The surface this nanobody covered, on a putative endonuclease from Flavobacteriaceae, was built from strands, nearby helices and loops, with aromatic, aliphatic and charged side chains lying close together. All the structures here were computed, so every effect on binding is a prediction rather than a measurement.

The target sequence: MPYVYILSNPRRTTLYINFTQDIDTCLAAHRAGTESPFTKKYILVHLIYFEPFEKIETAQARARQLKNWHRAWKWNLIMAANPKLRALSTTDAEPSSASQPYTL

The starting nanobody, our first lead: QVQLAESGGGLVQAGGSLRLSCAASGRNLRPVRMGWFRQAPGKERDFVAGIMAPTGLKYYADSVKGRFTITRDNYKNTLYLQMDSLKPEDTAVYYCKGYFIYLSSMTIRRVWGQGTLVTVSS

Backbone model:
Amino acid sequence: MPYVYILSNPRRTTLYINFTQDIDTCLAAHRAGTESPFTKKYILVHLIYFEPFEKIETAQARARQLKNWHRAWKWNLIMAANPKLRALSTTDAEPSSASQPYTL
Amino acid sequence: QVQLAESGGGLVQAGGSLRLSCAASGRNLRPVRMGWFRQAPGKERDFVAGIMAPTGLKYYADSVKGRFTITRDNYKNTLYLQMDSLKPEDTAVYYCKGYFIYLSSMTIRRVWGQGTLVTVSS
Repeated sequence: MPYVYILSNPRRTTLYINFTQDIDTCLAAHRAGTESPFTKKYILVHLIYFEPFEKIETAQARARQLKNWHRAWKWNLIMAANPKLRALSTTDAEPSSASQPYTL
Repeated sequence: QVQLAESGGGLVQAGGSLRLSCAASGRNLRPVRMGWFRQAPGKERDFVAGIMAPTGLKYYADSVKGRFTITRDNYKNTLYLQMDSLKPEDTAVYYCKGYFIYLSSMTIRRVWGQGTLVTVSS
């Protein structure tokens, strides 16, 4: 499942915007310091915003658009969805076929 | 716990219109994205339309662009799909899907509805 995602540091002063096919694997790689030297250096490991997509090219285009936005517009977008800028958890794992987390 | 309930399906002649609704229920929910999917007999579930809740940005499959309109009522947590110029190939079970944040735990939750049947006769 494609996502656009935004990471921030503990003090919420810096944003990292990108896209991925697999948000759980991608976030784990950022936390381990193996995805980006930039996010490793500045401790950008808190997920504060996301947008799911059906197609990777749409997620890629959206990420490129957001990277070009004025800084204040990026923060306004995030705070509209997450006003307290709390870290989001992806605890609802999507294994390939082995479990049924979708139907409760 | 979040639940989605679709309604508005039925039988319609080709060229006709239908409006589907999807009501979201649950406590301390913030929608992030909601959308419609459809599954024709013997086929995989296909994307139809989606809307980003914070921004209102809308996305459509090429096969429905210009004919279908997705909208959302922020206050009622209700998603709509206006389907115009319906064709027999639009016959499917239509599913609502939502991505939510539980505000109490800041946990991402994705949910499917049970589906509503749309039949378009020639």

Residues are numbered sequentially along each chain, without an antibody numbering scheme. Every mutation was made in the nanobody.

## Step 1: Y99R

Y99R, in CDR3, was predicted to diminish binding sharply. The tyrosine had rested against the target's M1, F50 and P52, a largely nonpolar patch, and the arginine variant could not be placed reliably. A flexible, charged side chain was probably a poor substitute for a ring there.

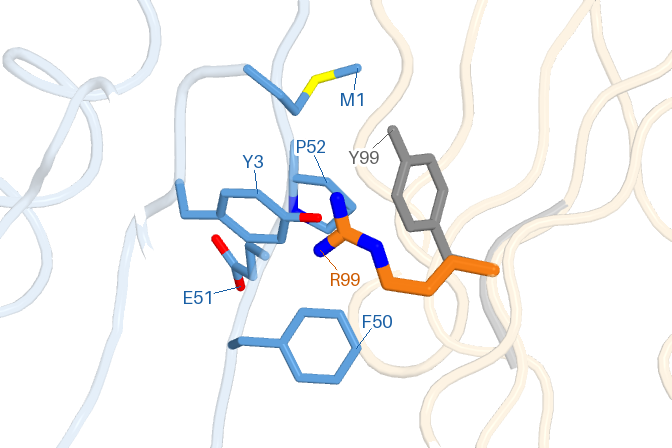
Y99R laid onto the earlier pose near target M1, F50 and P52, with the old side chain gray, the new one orange and target residues blue. These views use one predicted model apiece and draw its polar contacts as dashes; only those that persist from model to model count as bonds in the text.

## Step 2: M52I and Y99H

Pairing M52I in CDR2 with Y99H ranked lower than the current lead. M52 had touched the target's E51 and F53, while Y99 covered the nonpolar patch. No dependable pose emerged, and this step alone could not separate the two mutations.

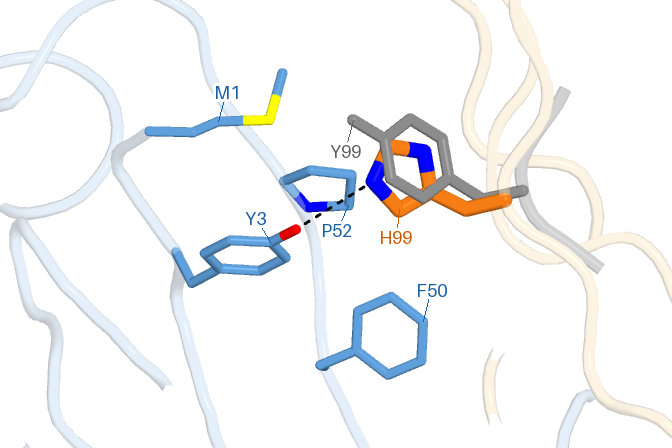
Y99H beside target M1, Y3, F50 and P52.

## Step 3: Y99H

With Y99H alone, the modelled interface also deteriorated, so histidine was enough to cause a loss. The pose was again uncertain. Smaller and more polar than tyrosine, histidine may have covered the target's M1, F50 and P52 less well.

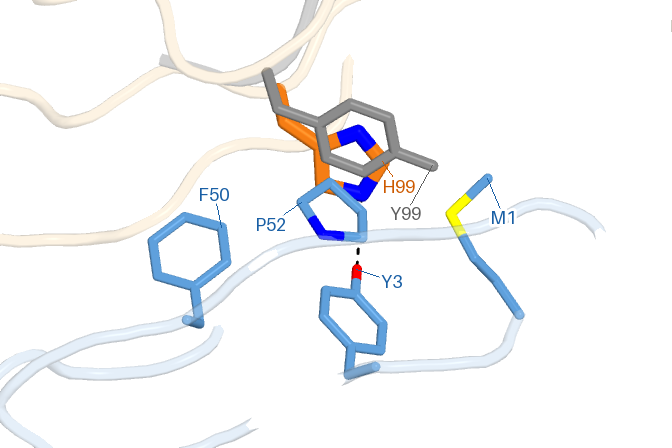
Y99H with target M1, Y3, F50 and P52 around it.

## Step 4: M52I and A53V

Two CDR2 mutations, M52I and A53V, were together predicted to boost binding. I52 kept contact with the target's E51 but not F53, and position 53 of the nanobody had no steady partner before or after.

Elsewhere, the nanobody's L57, I101 and I108 gained contacts with the target's R62, A81 and T90, respectively, while R30 lost its hydrogen bond to the target's A81 backbone. The branched side chains may have settled the loop differently, though neither could claim the credit alone. This became the current lead.

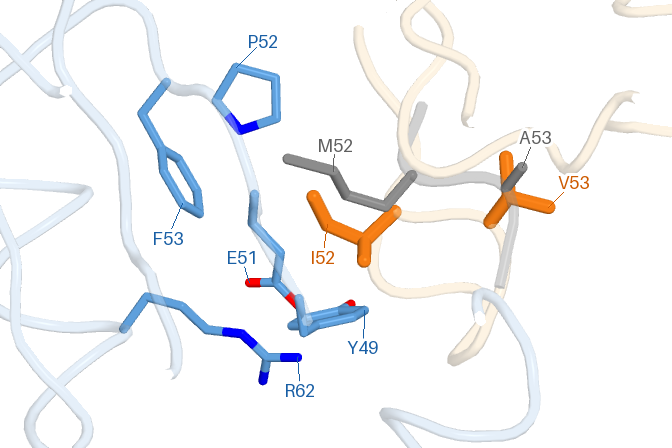
M52I and A53V near target E51, F53 and R62.

## Step 5: V32A and P54H

V32A in CDR1, combined with P54H in CDR2, ranked far lower. V32 had leaned on the target's Y49 and F50, and P54 on its L77. The variant's placement was unreliable, but shrinking one nonpolar side chain and swapping a rigid proline for a bulkier, polar ring could each have been costly.

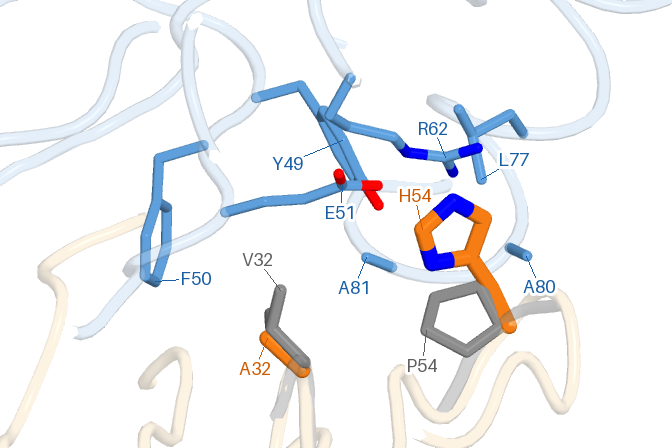
V32A and P54H laid onto the earlier pose, near target Y49, F50 and L77.

## Step 6: Y99M and T107Q

The modelled interface deteriorated badly with Y99M and T107Q, both in CDR3. T107 had only grazed the target's S89 and T91, whereas Y99 sat against M1, F50 and P52. Methionine kept the nonpolar character but lacked the ring. That was a plausible cause, though the paired mutations and uncertain pose left it unproven.

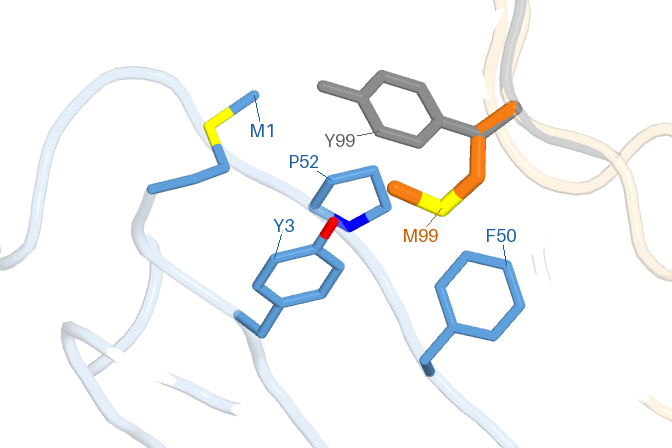
Y99M laid onto the earlier pose, beside target M1, F50 and P52.

## Step 7: F100W and I101R

Next came F100W and I101R in CDR3, with a large predicted drop in binding. F100 had just brushed the target's F50, but I101 had nestled among F50, A81 and L88. The variant found no trustworthy pose. Putting a charge among those nonpolar groups seemed the likelier problem, although the bulkier tryptophan may have contributed.

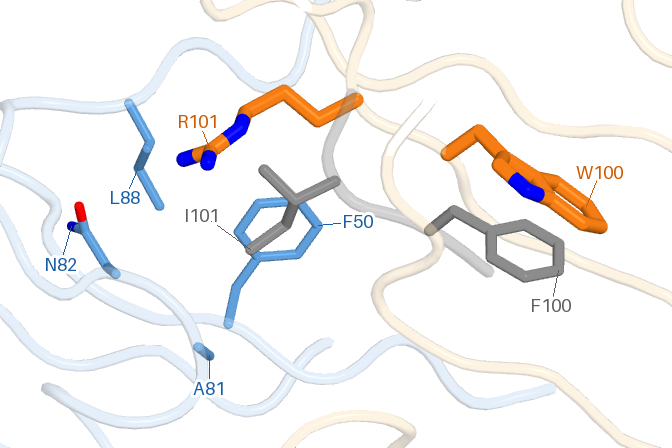
F100W and I101R near target F50, A81 and L88.

## Step 8: M106K

On its own, M106K in CDR3 ranked much lower. The methionine had lain against the target's R86 and L88, with a backbone-to-backbone hydrogen bond to S89. The new pose was unresolved, but lysine's positive charge probably suited neither the neighbouring arginine nor the greasy leucine.

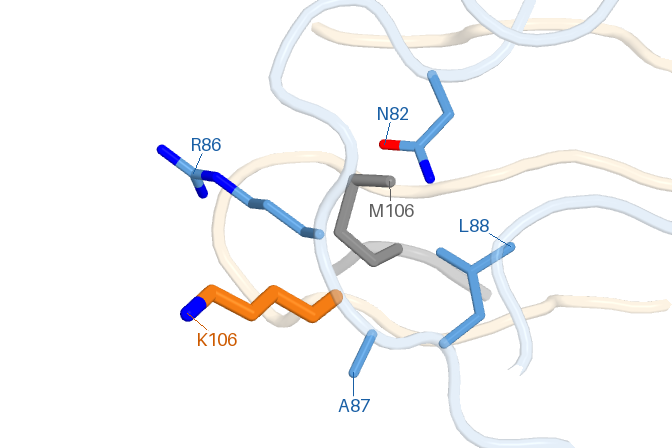
M106K beside target R86 and L88.

## Step 9: T55S

The modelled interface improved with T55S in CDR2. Threonine had lightly touched the target's R62, W69 and L77, and serine, which keeps the hydroxyl but drops a methyl group, still skimmed R62 and L77. These faint contacts did not explain the gain. S55 joined the current lead.

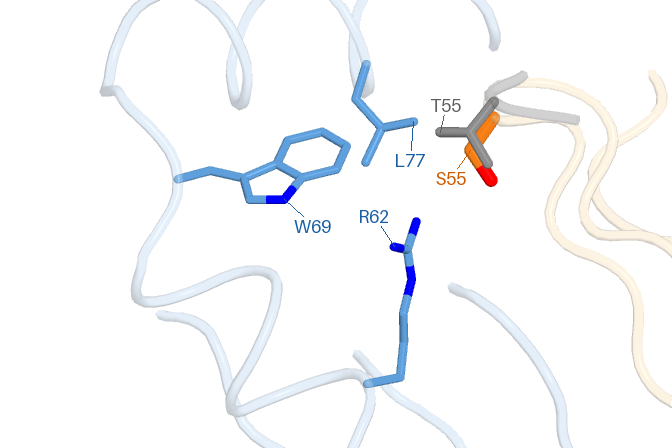
T55S near target R62, W69 and L77.

## Step 10: P54A and T107I

Together, P54A and T107I were predicted to diminish binding substantially. In the current lead, P54 pressed against the target's Y49. Alanine made only glancing contacts there and with L77, A80 and A81, while position 107 stayed peripheral.

The nanobody's I108 gained the target's L88, but I52 lost F53, I101 lost A81, and R30 lost a hydrogen bond to the A80 backbone. Removing proline may have loosened CDR2, though its share was not isolated.

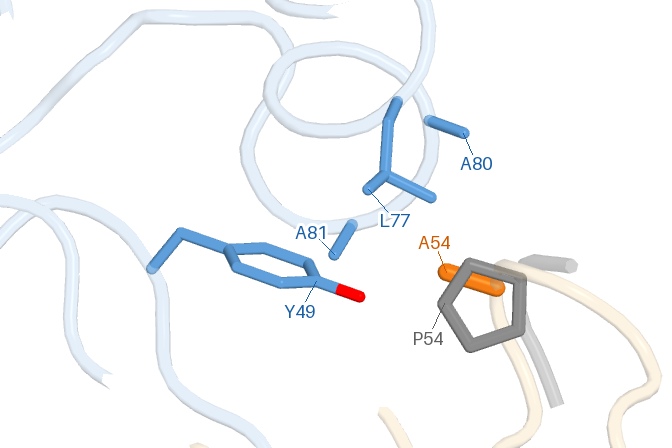
P54A beside target Y49, L77, A80 and A81.

## Step 11: P31A and Y99H

P31A in CDR1 with Y99H ranked well below the current lead, by a large margin. Position 31 had no steady target contact either way, and H99 still met the target's M1, F50 and P52, so keeping the same partners was not enough. The nanobody's P54 gained the target's A81, but R30, I52 and I101 lost the same contacts as in step 10. Histidine had already fared poorly alone, and losing a proline may have added unwanted flexibility.

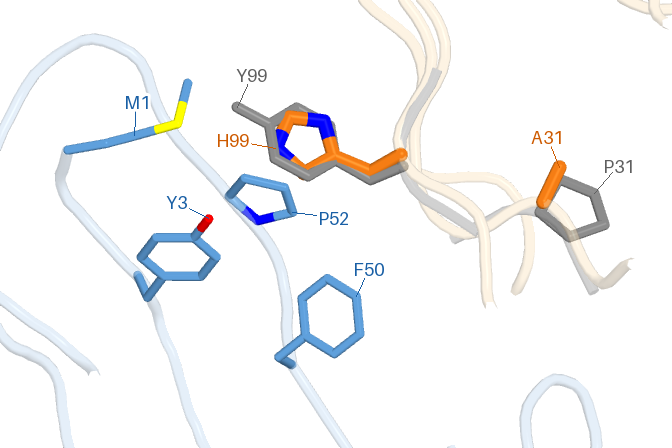
Y99H and P31A, with target M1, F50 and P52.

## Step 12: R30K and I108F

When R30K in CDR1 accompanied I108F in CDR3, the modelled interface deteriorated severely. R30 had touched the target's A81 and P83 and hydrogen-bonded to the A80 backbone. I108 had fitted against the target's F50, S89 and T90, pairing its backbone with S89. Phenylalanine might have crowded that pairing, but without a reliable pose or separate tests, this remained a guess.

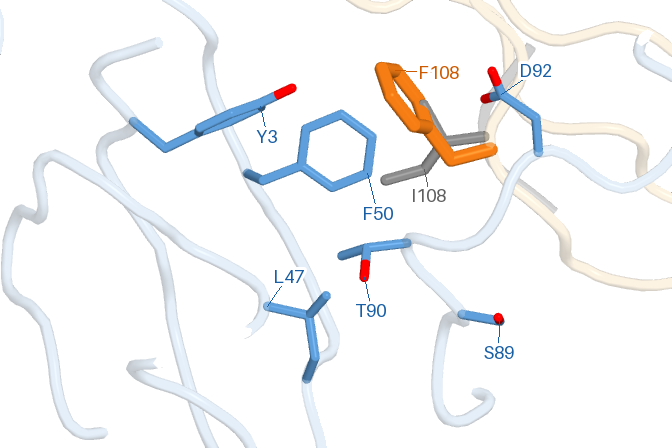
I108F near target F50, S89 and T90.

## Step 13: I101T

Predicted binding fell steeply with I101T alone, and the nanobody could no longer be positioned with confidence. Threonine is branched like isoleucine, but smaller and polar. As with arginine in step 7, the result suggested that the target's F50, A81 and L88 favored a hydrocarbon partner.

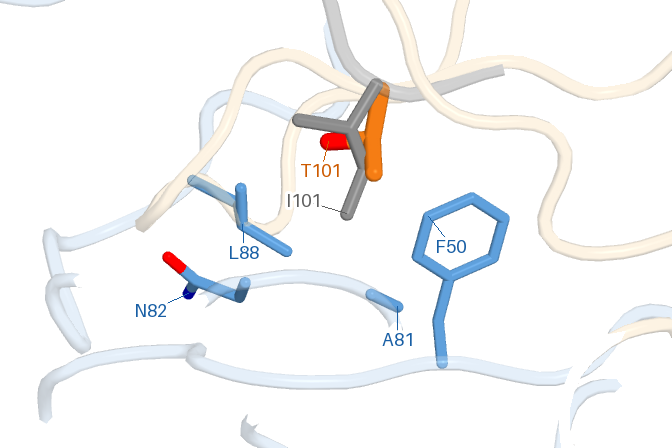
I101T laid onto the earlier pose, near target F50, A81 and L88.

## Step 14: R30K and Y99W

The combination of R30K and Y99W ranked higher. K30 stayed against the target's A81 and P83 but lacked arginine's hydrogen bond to the A80 backbone. W99 kept tyrosine's partners, M1, F50 and P52.

A broader aromatic ring may have covered that patch better, consistent with the losses in variants carrying arginine, histidine or methionine there. Tryptophan was not tested alone, however, and both mutations went into the current lead.

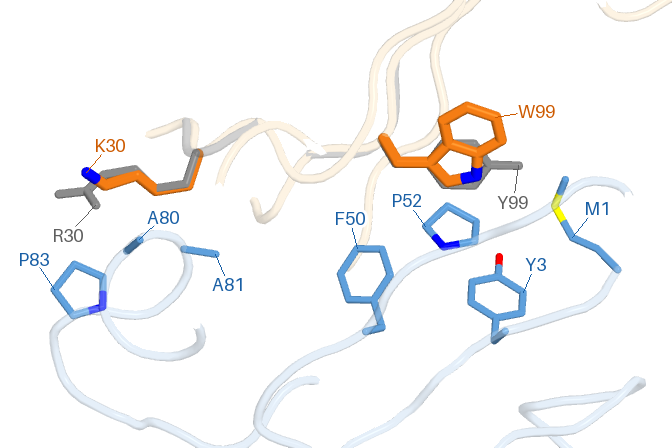
Y99W and R30K, with target M1, F50, P52, A81 and P83.

## Step 15: K30R and T107I

Reverting through K30R while adding T107I was predicted to diminish binding. R30 regained its hydrogen bond to the target's A80 backbone, I107 settled against T91, and the nanobody's L103 formed a backbone hydrogen bond to the target's R86. But the pose shifted, and the nanobody's R110 lost its salt bridge to the target's D92, which may have outweighed those gains.

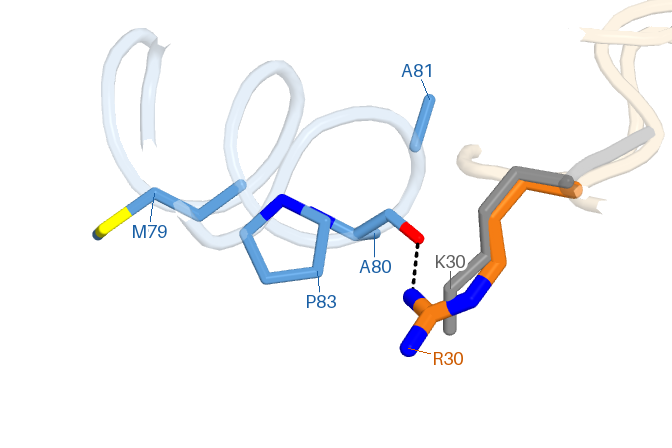
K30R beside target A80, A81 and P83.

## Step 16: T107I

T107I by itself ranked lower too, so the previous loss need not have come from R30. Like threonine, isoleucine only skimmed the target's S89 and T91. The nanobody's L103 gained a backbone hydrogen bond to the target's R86, and I108 reached L88, so the contacts did not explain the decline. A greasy side chain may simply have suited this polar edge less well.

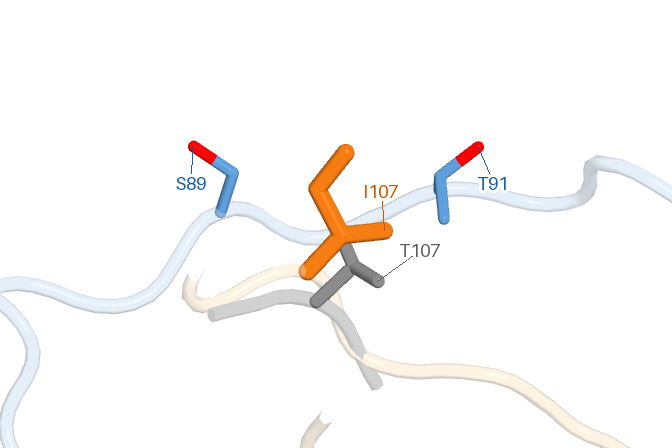
T107I near target S89 and T91.

## What this target wanted

The best design came from step 14 and carried R30K, M52I, A53V, T55S and Y99W. It ranked far higher than the start, with moderate confidence in its predicted interface.

Its sequence: QVQLAESGGGLVQAGGSLRLSCAASGRNLKPVRMGWFRQAPGKERDFVAGIIVPSGLKYYADSVKGRFTITRDNYKNTLYLQMDSLKPEDTAVYYCKGWFIYLSSMTIRRVWGQGTLVTVSS

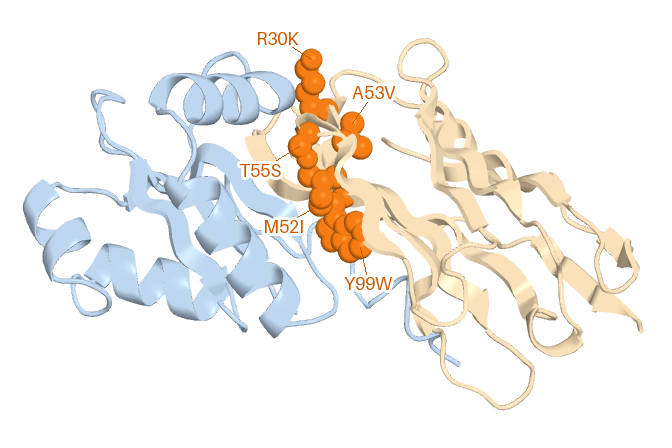
The whole final complex, with the target pale blue, the nanobody pale orange and side chains that differ from the start as orange spheres.

The predictions favored nonpolar cover around the target's F50. That meant a large aromatic at nanobody position 99 and isoleucine at 101, with V32 and I108 alongside. They also favored methionine over lysine at 106, where the backbone, like that of I108, paired with the target's S89.

Around this core, the preferred design had I52 against the target's E51 and F53, P54 against Y49, a small serine at 55 and threonine at 107. The nanobody's R33 and R110 formed salt bridges with the target's E54 and D92, though neither was varied.

The predictions argued against charged or smaller polar side chains at 99 and 101, a positive charge at 106 and isoleucine at 107. More tentatively, since these were only tested in pairs, they discouraged replacing the prolines at 31 and 54, shrinking V32 or enlarging I108.